Engineer: The target is a DUF4365 domain-containing protein from Myxococcia, possibly a single domain of it: MTPNQQREEISKAYIAAIAARCGYKLGTWSQDDDCLDVTIGVAGVLGGGTLAGPKIDLQLKCSSDQRHVHDQHIAWSLERAHYDRLRHDCHTPILLVVLMLPADEHEWISYSNEELIMRRCAYWEHLHGRLPLVGDAATTTIHIPRTNLFCPDSLRSMMTRISRGDAL

The starting design is a 71-residue minibinder: GDDEAFFRFDPDDGSLRADFEAEREEYRRARARGEEDEIFSLDAFEEHYDAFERLFDRFRRRRDRRDRRRQ

The two are predicted to dock like this:
């Protein structure tokens, strides 16, 4: 298994574990050239919501390149076409998720008699409603706040907001 | 600064496996009633669970080899 394939498998396991912890459902993974895609959904209405069956689409990236990591944000470059797809209105919200792994692949997963640790964090951003790129720029670099952790608590919060018809 | 550990569970702890099993039972009930969702199917769930288990089987075997060396 190549390092790229190993990073993909870790990403899938991370998302599956978070969804299971929340009691949420996953659709089938698909792959566009640059992203792993999956839908997360809930049967019924979450507490306080009025919309049954909330869903969110994830477009997932993974990297061990520490040059993305800054004190307060993750810097992530997107091709213009991808940025435009993420910023447009969709019936199902589309979330960019970036899983950052340590540079050393031996640290990606730590295993002991007491626990398994998937190292580093996934970070999310919702680009809906952002302005189009100015001029002829072929790419843009977005700054994902490091406070945007993708975890069971934040996924529950986002799914509850979607069920209520609220913005993310 | 850079606390890198963000998701922890004991692979022998039943809590995450109980979460997966509760989801599996919901999928089974939906299929049995003819109410299975087009996107969220039991087959898709089993693929996610199998991928998850393959990953942890690799690391569980690594732990077992380490433990044998300490004996």
């Amino acid at each position: 298994m190549t390092p790229n394939q190993q990073r993909e498998e870790i990403s899938k396991a991370y998302i599956a574990a978070i969804a299971a912890r929340c009691g949420y459902k996953l659709g089938t993974w698909s792959q566009d050239d640059d992203c792993l895609d999956v839908t997360i959904g809930v049967a019924g209405v979450l507490g306080g919501g009025t919309l049954a069956g909330p869903k969110i689409d994830l477009q997932l990236k993974c990297s061990s390149d520490q040059r993305h990591v800054h004190d307060q944000h993750i810097a992530w470059s997107l091709e213009r076409a991808h940025y435009d797809r993420l910023r447009h209105d969709c019936h199902t919200p589309i979330l960019l998720v970036v899983l950052m792994l340590p540079a050393d692949e031996h640290e990606w997963i730590s295993y002991s008699n007491e626990e398994l640790i998937m190292r580093r964090c996934a970070y999310w951003e919702h680009l809906h409603g952002r302005l189009p790129l100015v001029g002829d720029a072929a790419t843009t670099t977005i700054h994902i706040p490091r406070t945007n952790l993708f975890c069971p608590d934040s996924l529950r919060s986002m799914m509850t907001r979607i069920s209520r018809g609220d913005a993310l | 600064g850079d606390d890198e550990a963000f998701f922890r569970f004991d692979p022998d702890d039943g809590s995450l496996r109980a979460d997966f099993e509760a989801e599996r039972e919901e999928y089974r009930r939906a299929r049995a009633r003819g109410e299975e969702d087009e996107i969220f199917s039991l087959d898709a769930f089993e693929e996610h669970y199998d991928a998850f288990e393959r990953l942890f089987d690799r690391f569980r075997r690594r732990r077992d080899r380490r433990d044998r060396r300490r004996q």

How does it sit?

Analyst: None of these binders has been made or assayed, so structures and outcomes alike are predictions. The binder's opening loop forms backbone hydrogen bonds with target L116, M118 and R120. Helix 1 lies against target A16, A17 and A20, binder F40 in the connecting loop rests on the strands around target T39 and K55, and helix 2 runs from target W29 toward Y111. This design is the current lead until a variant outranks it.

Engineer: What does I39L+H48W do?

Analyst: It ranks far worse. Binder I39 only grazes the target, while H48 in helix 2 hydrogen-bonds to target W29 and the G27 backbone. The variant has no reliable pose, so contacts cannot explain the drop.

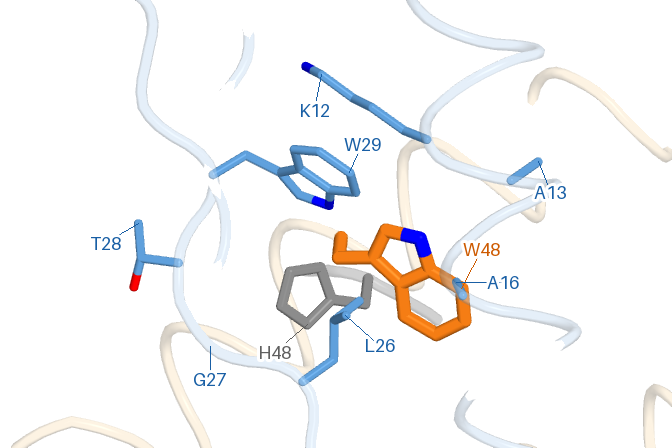
H48W beside target L26, G27 and W29, with the old side chain gray, the new one orange and target residues blue. Each close-up shows one of several predicted models, with close polar atoms joined by dashes; the text follows the consensus of the predictions, so the two can differ.

Engineer: And F9H+E23F+L55D+R63G?

Analyst: Predicted binding is sharply reduced. In the current lead, these positions touch target L116, G23, I10 and Y111, respectively, but the variant cannot be placed confidently. Putting polar or charged groups against hydrophobic side chains may be costly, and glycine could loosen helix 2.

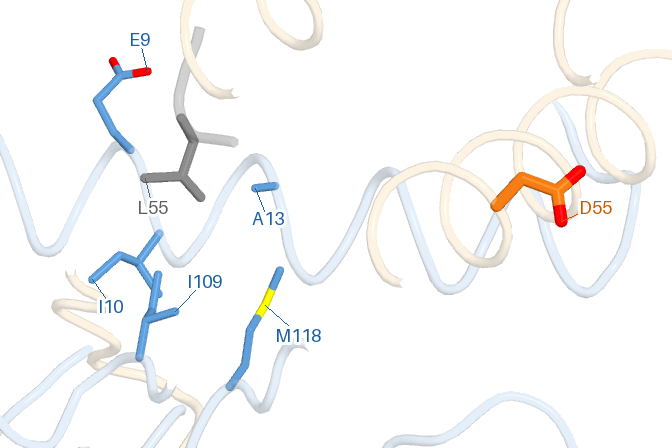
L55D laid onto the earlier pose, near target E9, I10 and I109.

Engineer: What about A5G+H48W+L55A+D67R?

Analyst: This ranks far better and becomes the current lead. Binder W48 keeps the hydrogen bond to the target G27 backbone and the packing against L26 and W29, and its larger ring also reaches K12, I15, A16 and V38. Binder G5 and A55 give up packing, and R67 has no stable partner. Since H48W also appears in the first round, its value probably depends on the accompanying mutations.

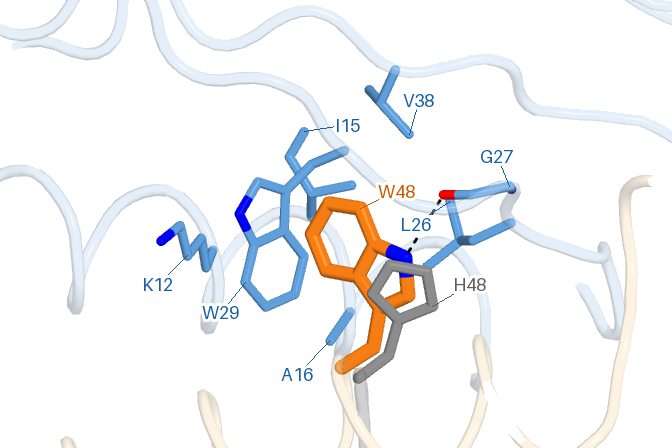
H48W among target K12, I15, A16, W29 and V38.

Engineer: How does Y27L+F40Y+W48I+F52A fare?

Analyst: The calculation strongly disfavors it. Binder Y27 lies on target K25, F40 on the strands, W48 beside W29, and F52 on A13. No dependable pose emerges, plausibly because so much aromatic surface disappears at once.

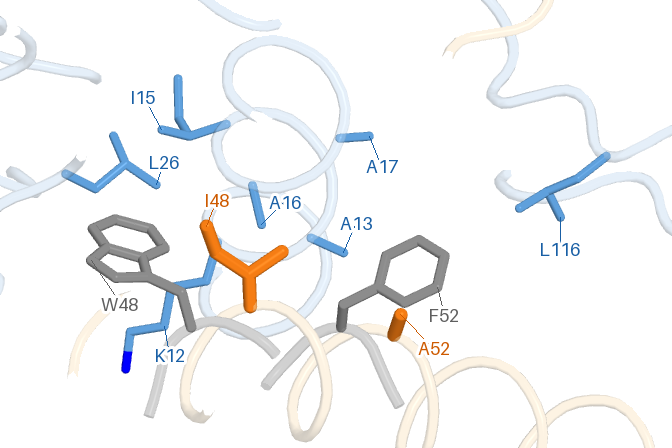
W48I+F52A laid onto the earlier pose, near target A13, A16 and L26.

Engineer: And I39L+R58I+F59L+R62A?

Analyst: It is expected to hurt a lot. Binder R58 and R62 lose salt bridges to target E9 and E105, and L59 reaches target L116 but leaves S110 and Y111. New packing by binder L39 and I58 apparently cannot compensate, and binder R54 ends up near the like-charged target K12.

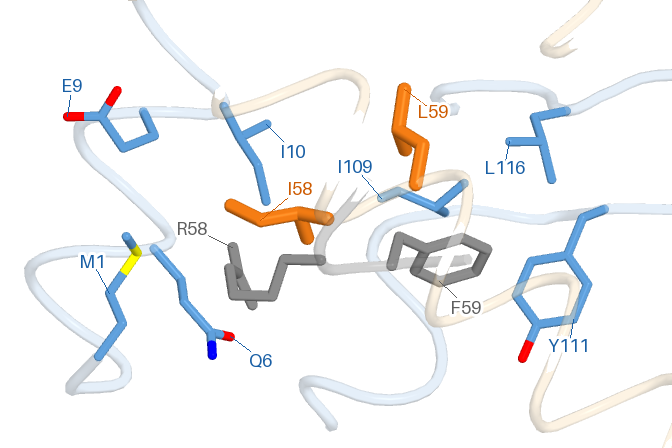
R58I+F59L near target E9, I109, Y111 and L116.

Engineer: What comes of E23L+R66W?

Analyst: Predicted binding is improved, making this the current lead. In helix 1, L23 trades a salt bridge with target K25 for packing across A20, G23 and Y24, a patch that seems to suit a nonpolar side chain. Binder position 66 leaves target H106 and only brushes N113, so L23 is the likelier contributor, though it is not isolated.

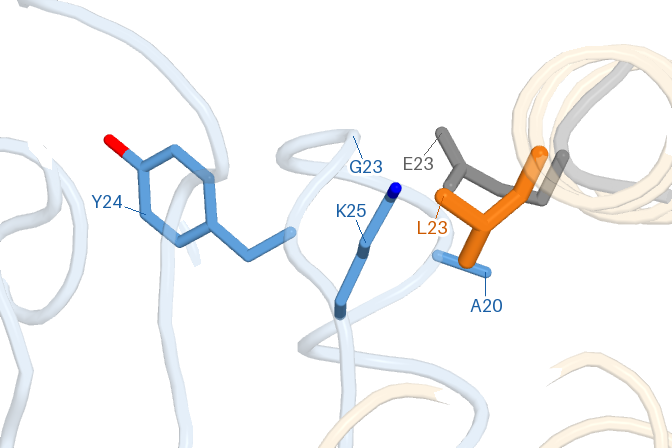
E23L with target A20, G23, Y24 and K25.

Engineer: How about F52I+R63N?

Analyst: That ranks much worse. Binder position 52 keeps target A13 but swaps A17 for A16, while position 63 loses its packing against target Y111 and S112. A flat ring may cover those small alanines better than a branched chain, and asparagine lacks arginine's reach.

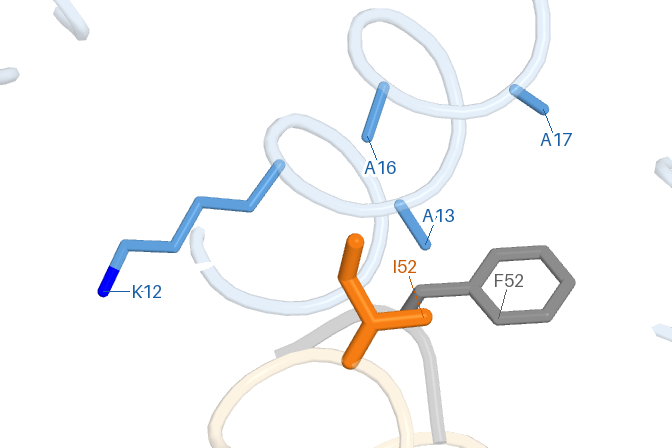
F52I beside target A13, A16 and A17.

Engineer: And F20M+E26R+R58M+W66R?

Analyst: It is heavily disfavored by the calculation, with no trustworthy pose. In the current lead, binder F20 covers target A16 and A20, R58 pairs with target E9, and E26 touches target K25. Arginine near that lysine could be repelled, but the mutations cannot be separated.

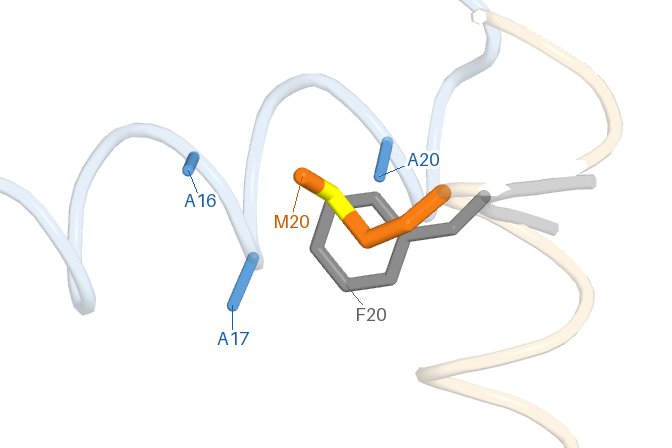
F20M near target A16, A17 and A20.

Engineer: What does F9L+E26R give?

Analyst: Predicted binding falls steeply, and the placement becomes uncertain. Binder F9 in the opening loop nestles against target Y14, A17 and M118, pairing its backbone with that of M118. Leucine may fill that site poorly, although E26R could also be responsible.

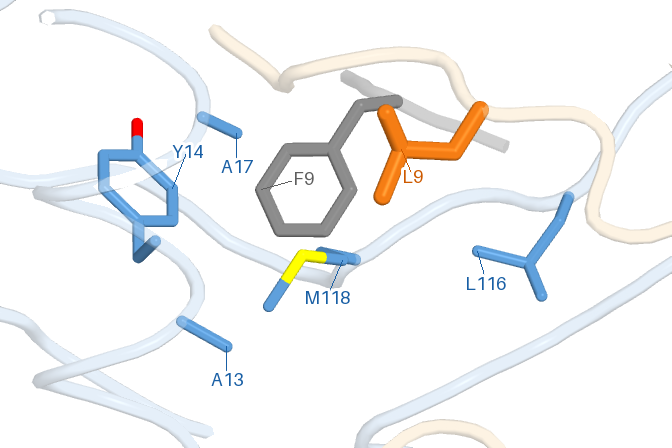
F9L near target Y14, A17 and M118.

Engineer: And F56M+W66L?

Analyst: Predicted binding is essentially unchanged, so the current lead stays. Binder F56 contacts target I109, L116 and M118, whereas M56 merely skims A13 and L116, and L66 has no lasting contact. Both helix 2 rings look dispensable here.

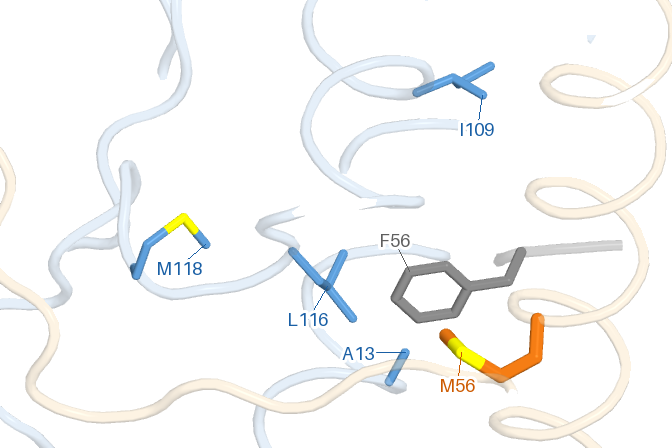
F56M near target I109, L116 and M118.

Engineer: How does D10S+R63L compare?

Analyst: It ranks far worse. Binder D10 has little contact to lose, but R63 lies against target Y111 and S112. Neither replacement engages the target, the pose shifts, and binder W48 loses target A16. Arginine may help hold this end of helix 2 in place.

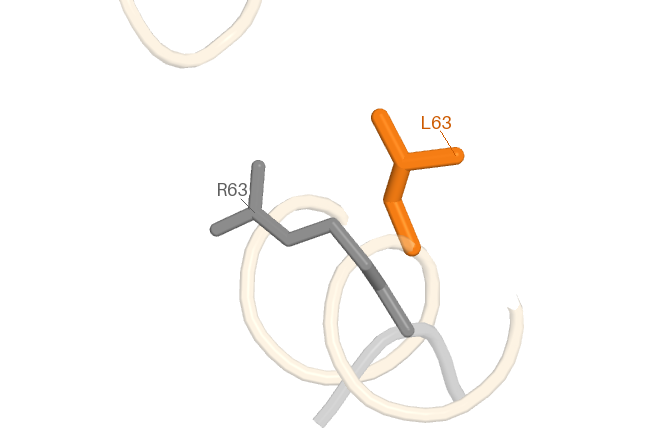
R63L with the old binder laid onto the new pose and no target residue close enough to draw.

Engineer: What about L16M+F52L?

Analyst: This pair is expected to hurt substantially. Binder M16 preserves the contact with target A17, while L52 keeps target A13 and loses A17. That echoes F52I and suggests the ring's span matters, without clearing L16M.

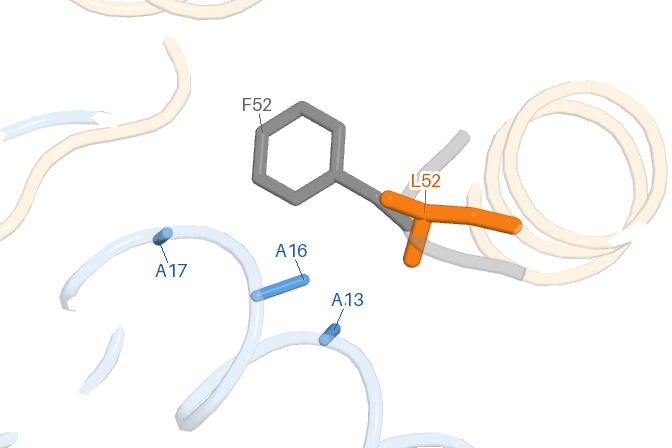
F52L beside target A13, A16 and A17.

Engineer: And D2W+E4Y+F9V+R67I?

Analyst: It ranks much worse and yields no credible pose. Binder D2 and E4 are peripheral, R67 hydrogen-bonds to the target N113 backbone, and F9 occupies the site by target Y14. Valine is probably too short to replace that ring, though the others may contribute.

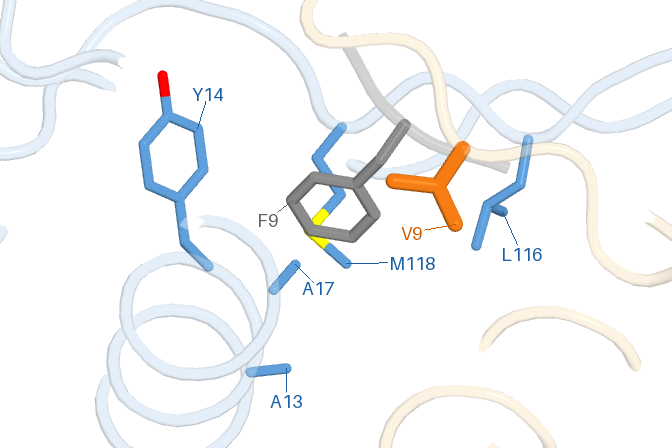
F9V near target Y14, A17 and M118.

Engineer: What happens with F9N+D19A?

Analyst: Predicted binding is greatly reduced. The mutations put a polar amide at binder F9's hydrophobic site and remove the helix 1 carboxylate that pairs with target R21. Either could explain why the model finds no firm placement.

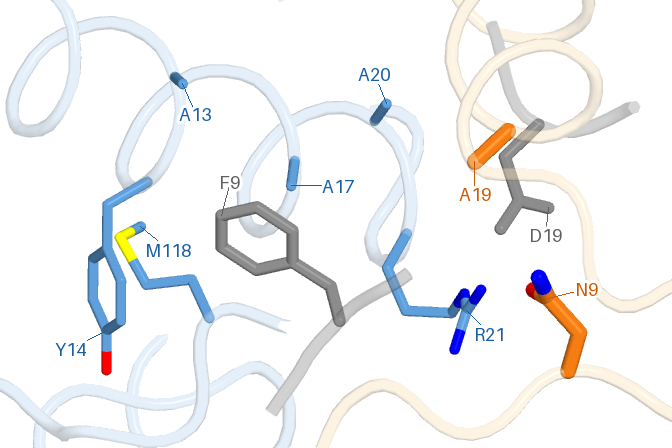
F9N+D19A laid onto the earlier pose, near target Y14, R21 and M118.

Engineer: And F7H+P11N+D19G+E26D?

Analyst: The calculation disfavors it by a wide margin, leaving the pose unresolved. In the current lead, binder F7 meets target I18 and P152, and P11 meets L116, nonpolar partners that likely suit histidine and asparagine poorly. Helix 1 also loses its partner for target R21 and shortens the side chain beside K25.

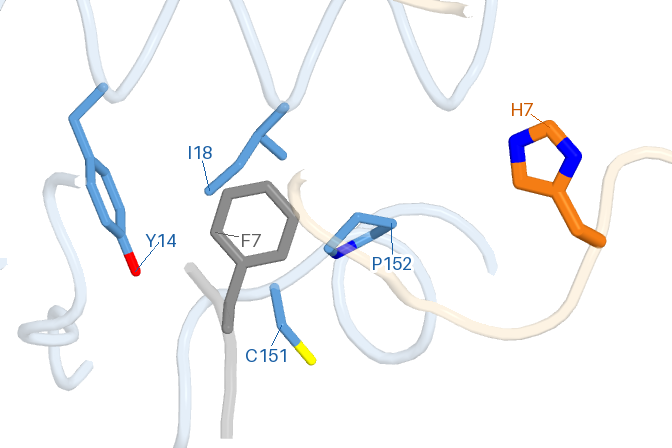
F7H laid onto the earlier pose, near target Y14, I18 and P152.

Engineer: How about F20M+I39L+F56M+R58M?

Analyst: It ranks better and takes over as the current lead. Binder M58 exchanges the salt bridge with target E9 for packing against Q6 and I10, which a flexible nonpolar chain may suit. Binder L39 settles on target T39 and K55, M20 still covers A16 and A20, and M56 disengages. Binder A44 and F45 also gain target T28 and L26. Each mutation appears earlier in a neutral or losing round, so the combination seems to matter.

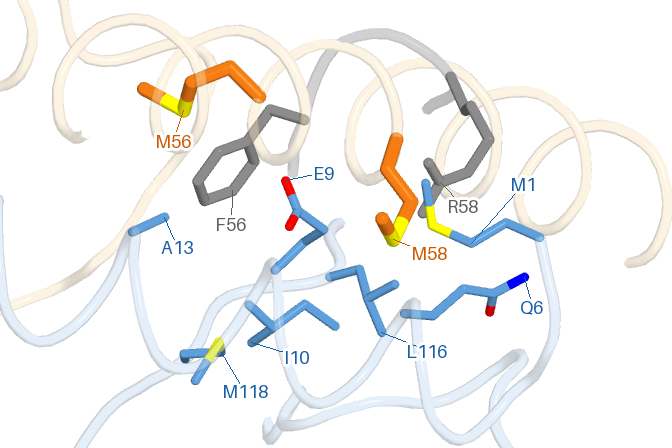
F56M+R58M near target Q6, E9, I10 and L116.

Engineer: What does D10F+R62L+R65S+R70K do?

Analyst: It is expected to hurt. Binder position 10 escapes the like-charged target E115 and reaches A17 and R21, but the pose shifts and binder F6 and F7 lose some contacts. L62 cannot make arginine's hydrogen bonds to target Q6 and the E105 backbone, another possible cost. Binder positions 65 and 70 remain unengaged.

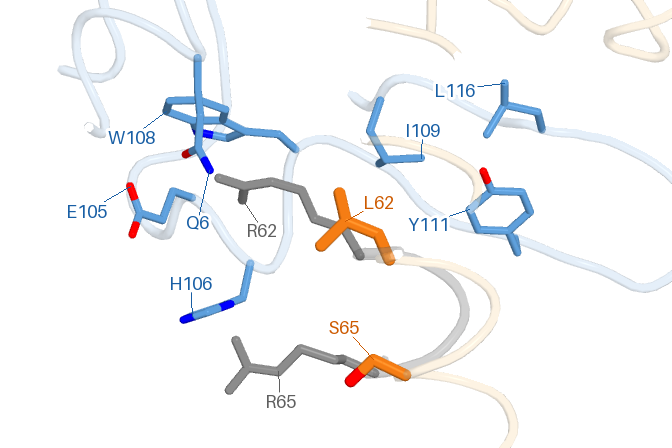
R62L+R65S with target Q6, E105, I109 and Y111.

Engineer: And F6G+W66R?

Analyst: It ranks about level and is not carried forward. The binder loop loses F6's packing against target R120 and L149. Position 66 moves from target N113 and E114 to S110, Y111 and S112, hydrogen-bonding to the Y111 backbone. The effects may cancel, or both may be small.

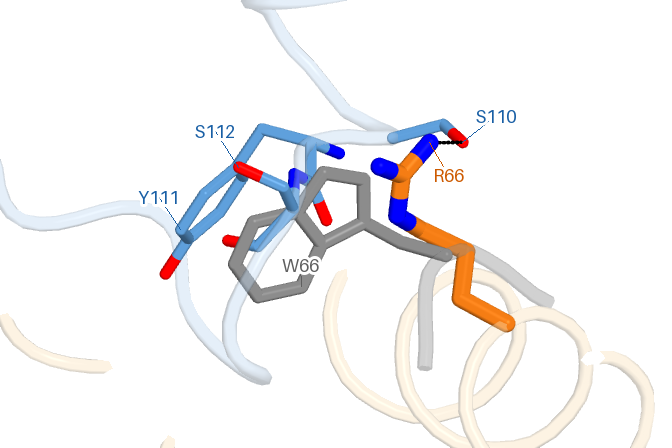
W66R near target S110, Y111 and S112, with the old binder laid onto the new pose.

Engineer: What about W48L+R69L?

Analyst: Predicted binding is reduced. Binder L48 retains target A16, L26 and W29 but loses K12, V38 and the hydrogen bond to G27, since its side chain has no donor. Binder position 69 has no stable contact either way, which points to W48L as the likely cause.

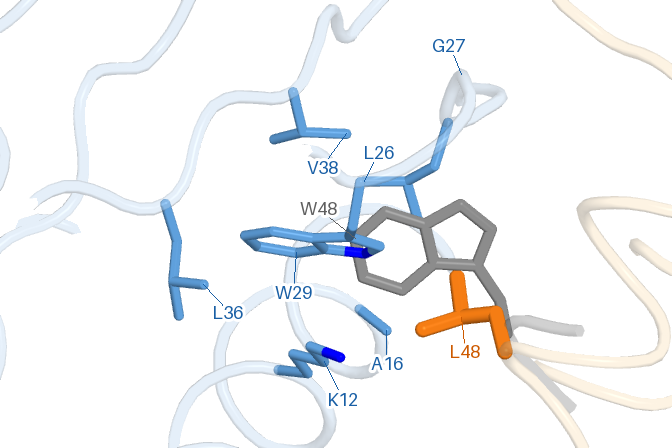
W48L among target K12, L26, G27, W29 and V38.

Engineer: Which design is best overall?

Analyst: The one carrying A5G+F20M+E23L+I39L+H48W+L55A+F56M+R58M+R66W+D67R. It ranks far better than the start, and its interface is confidently predicted: GDDEGFFRFDPDDGSLRADMEALREEYRRARARGEEDELFSLDAFEEWYDAFERAMDMFRRRRDRWRRRRQ

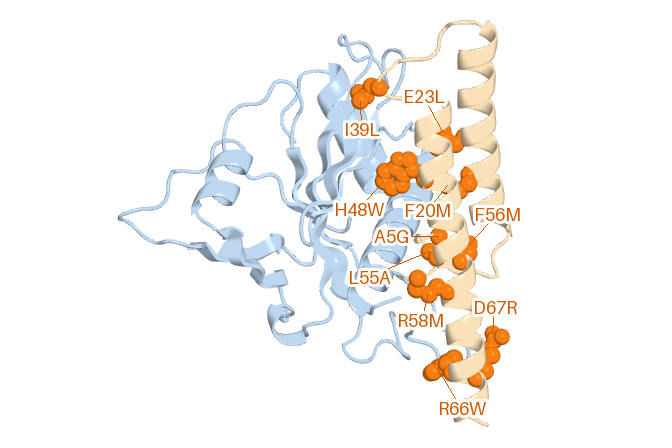
The final complex, with the target pale blue, the binder pale orange and side chains that differ from the start as orange spheres.

Engineer: So what does this target want from a binder?

Analyst: The predictions favor aromatic side chains around the target's alanine-rich helix: binder F7 and F9 near target Y14 and A17, with F9's backbone paired to M118, and phenylalanine at binder position 52. At position 48 they favor tryptophan, which offers broad packing and a hydrogen bond to target G27, while binder F40 covers the neighboring strands.

Around that core, the preferred design has nonpolar side chains at binder positions 20, 23, 39 and 58, an acid at 19 for target R21, and arginines at 62 and 63 that reach the backbone of the target's loop. Binder positions 56 and 66 appear tolerant.

The calculation disfavors variants that shrink the core aromatics or make them polar, remove D19, R62 or R63, or put a positive charge beside target K25. Because every round combines mutations, these preferences are inferences, and a substitution favored in one setting can be disfavored in another.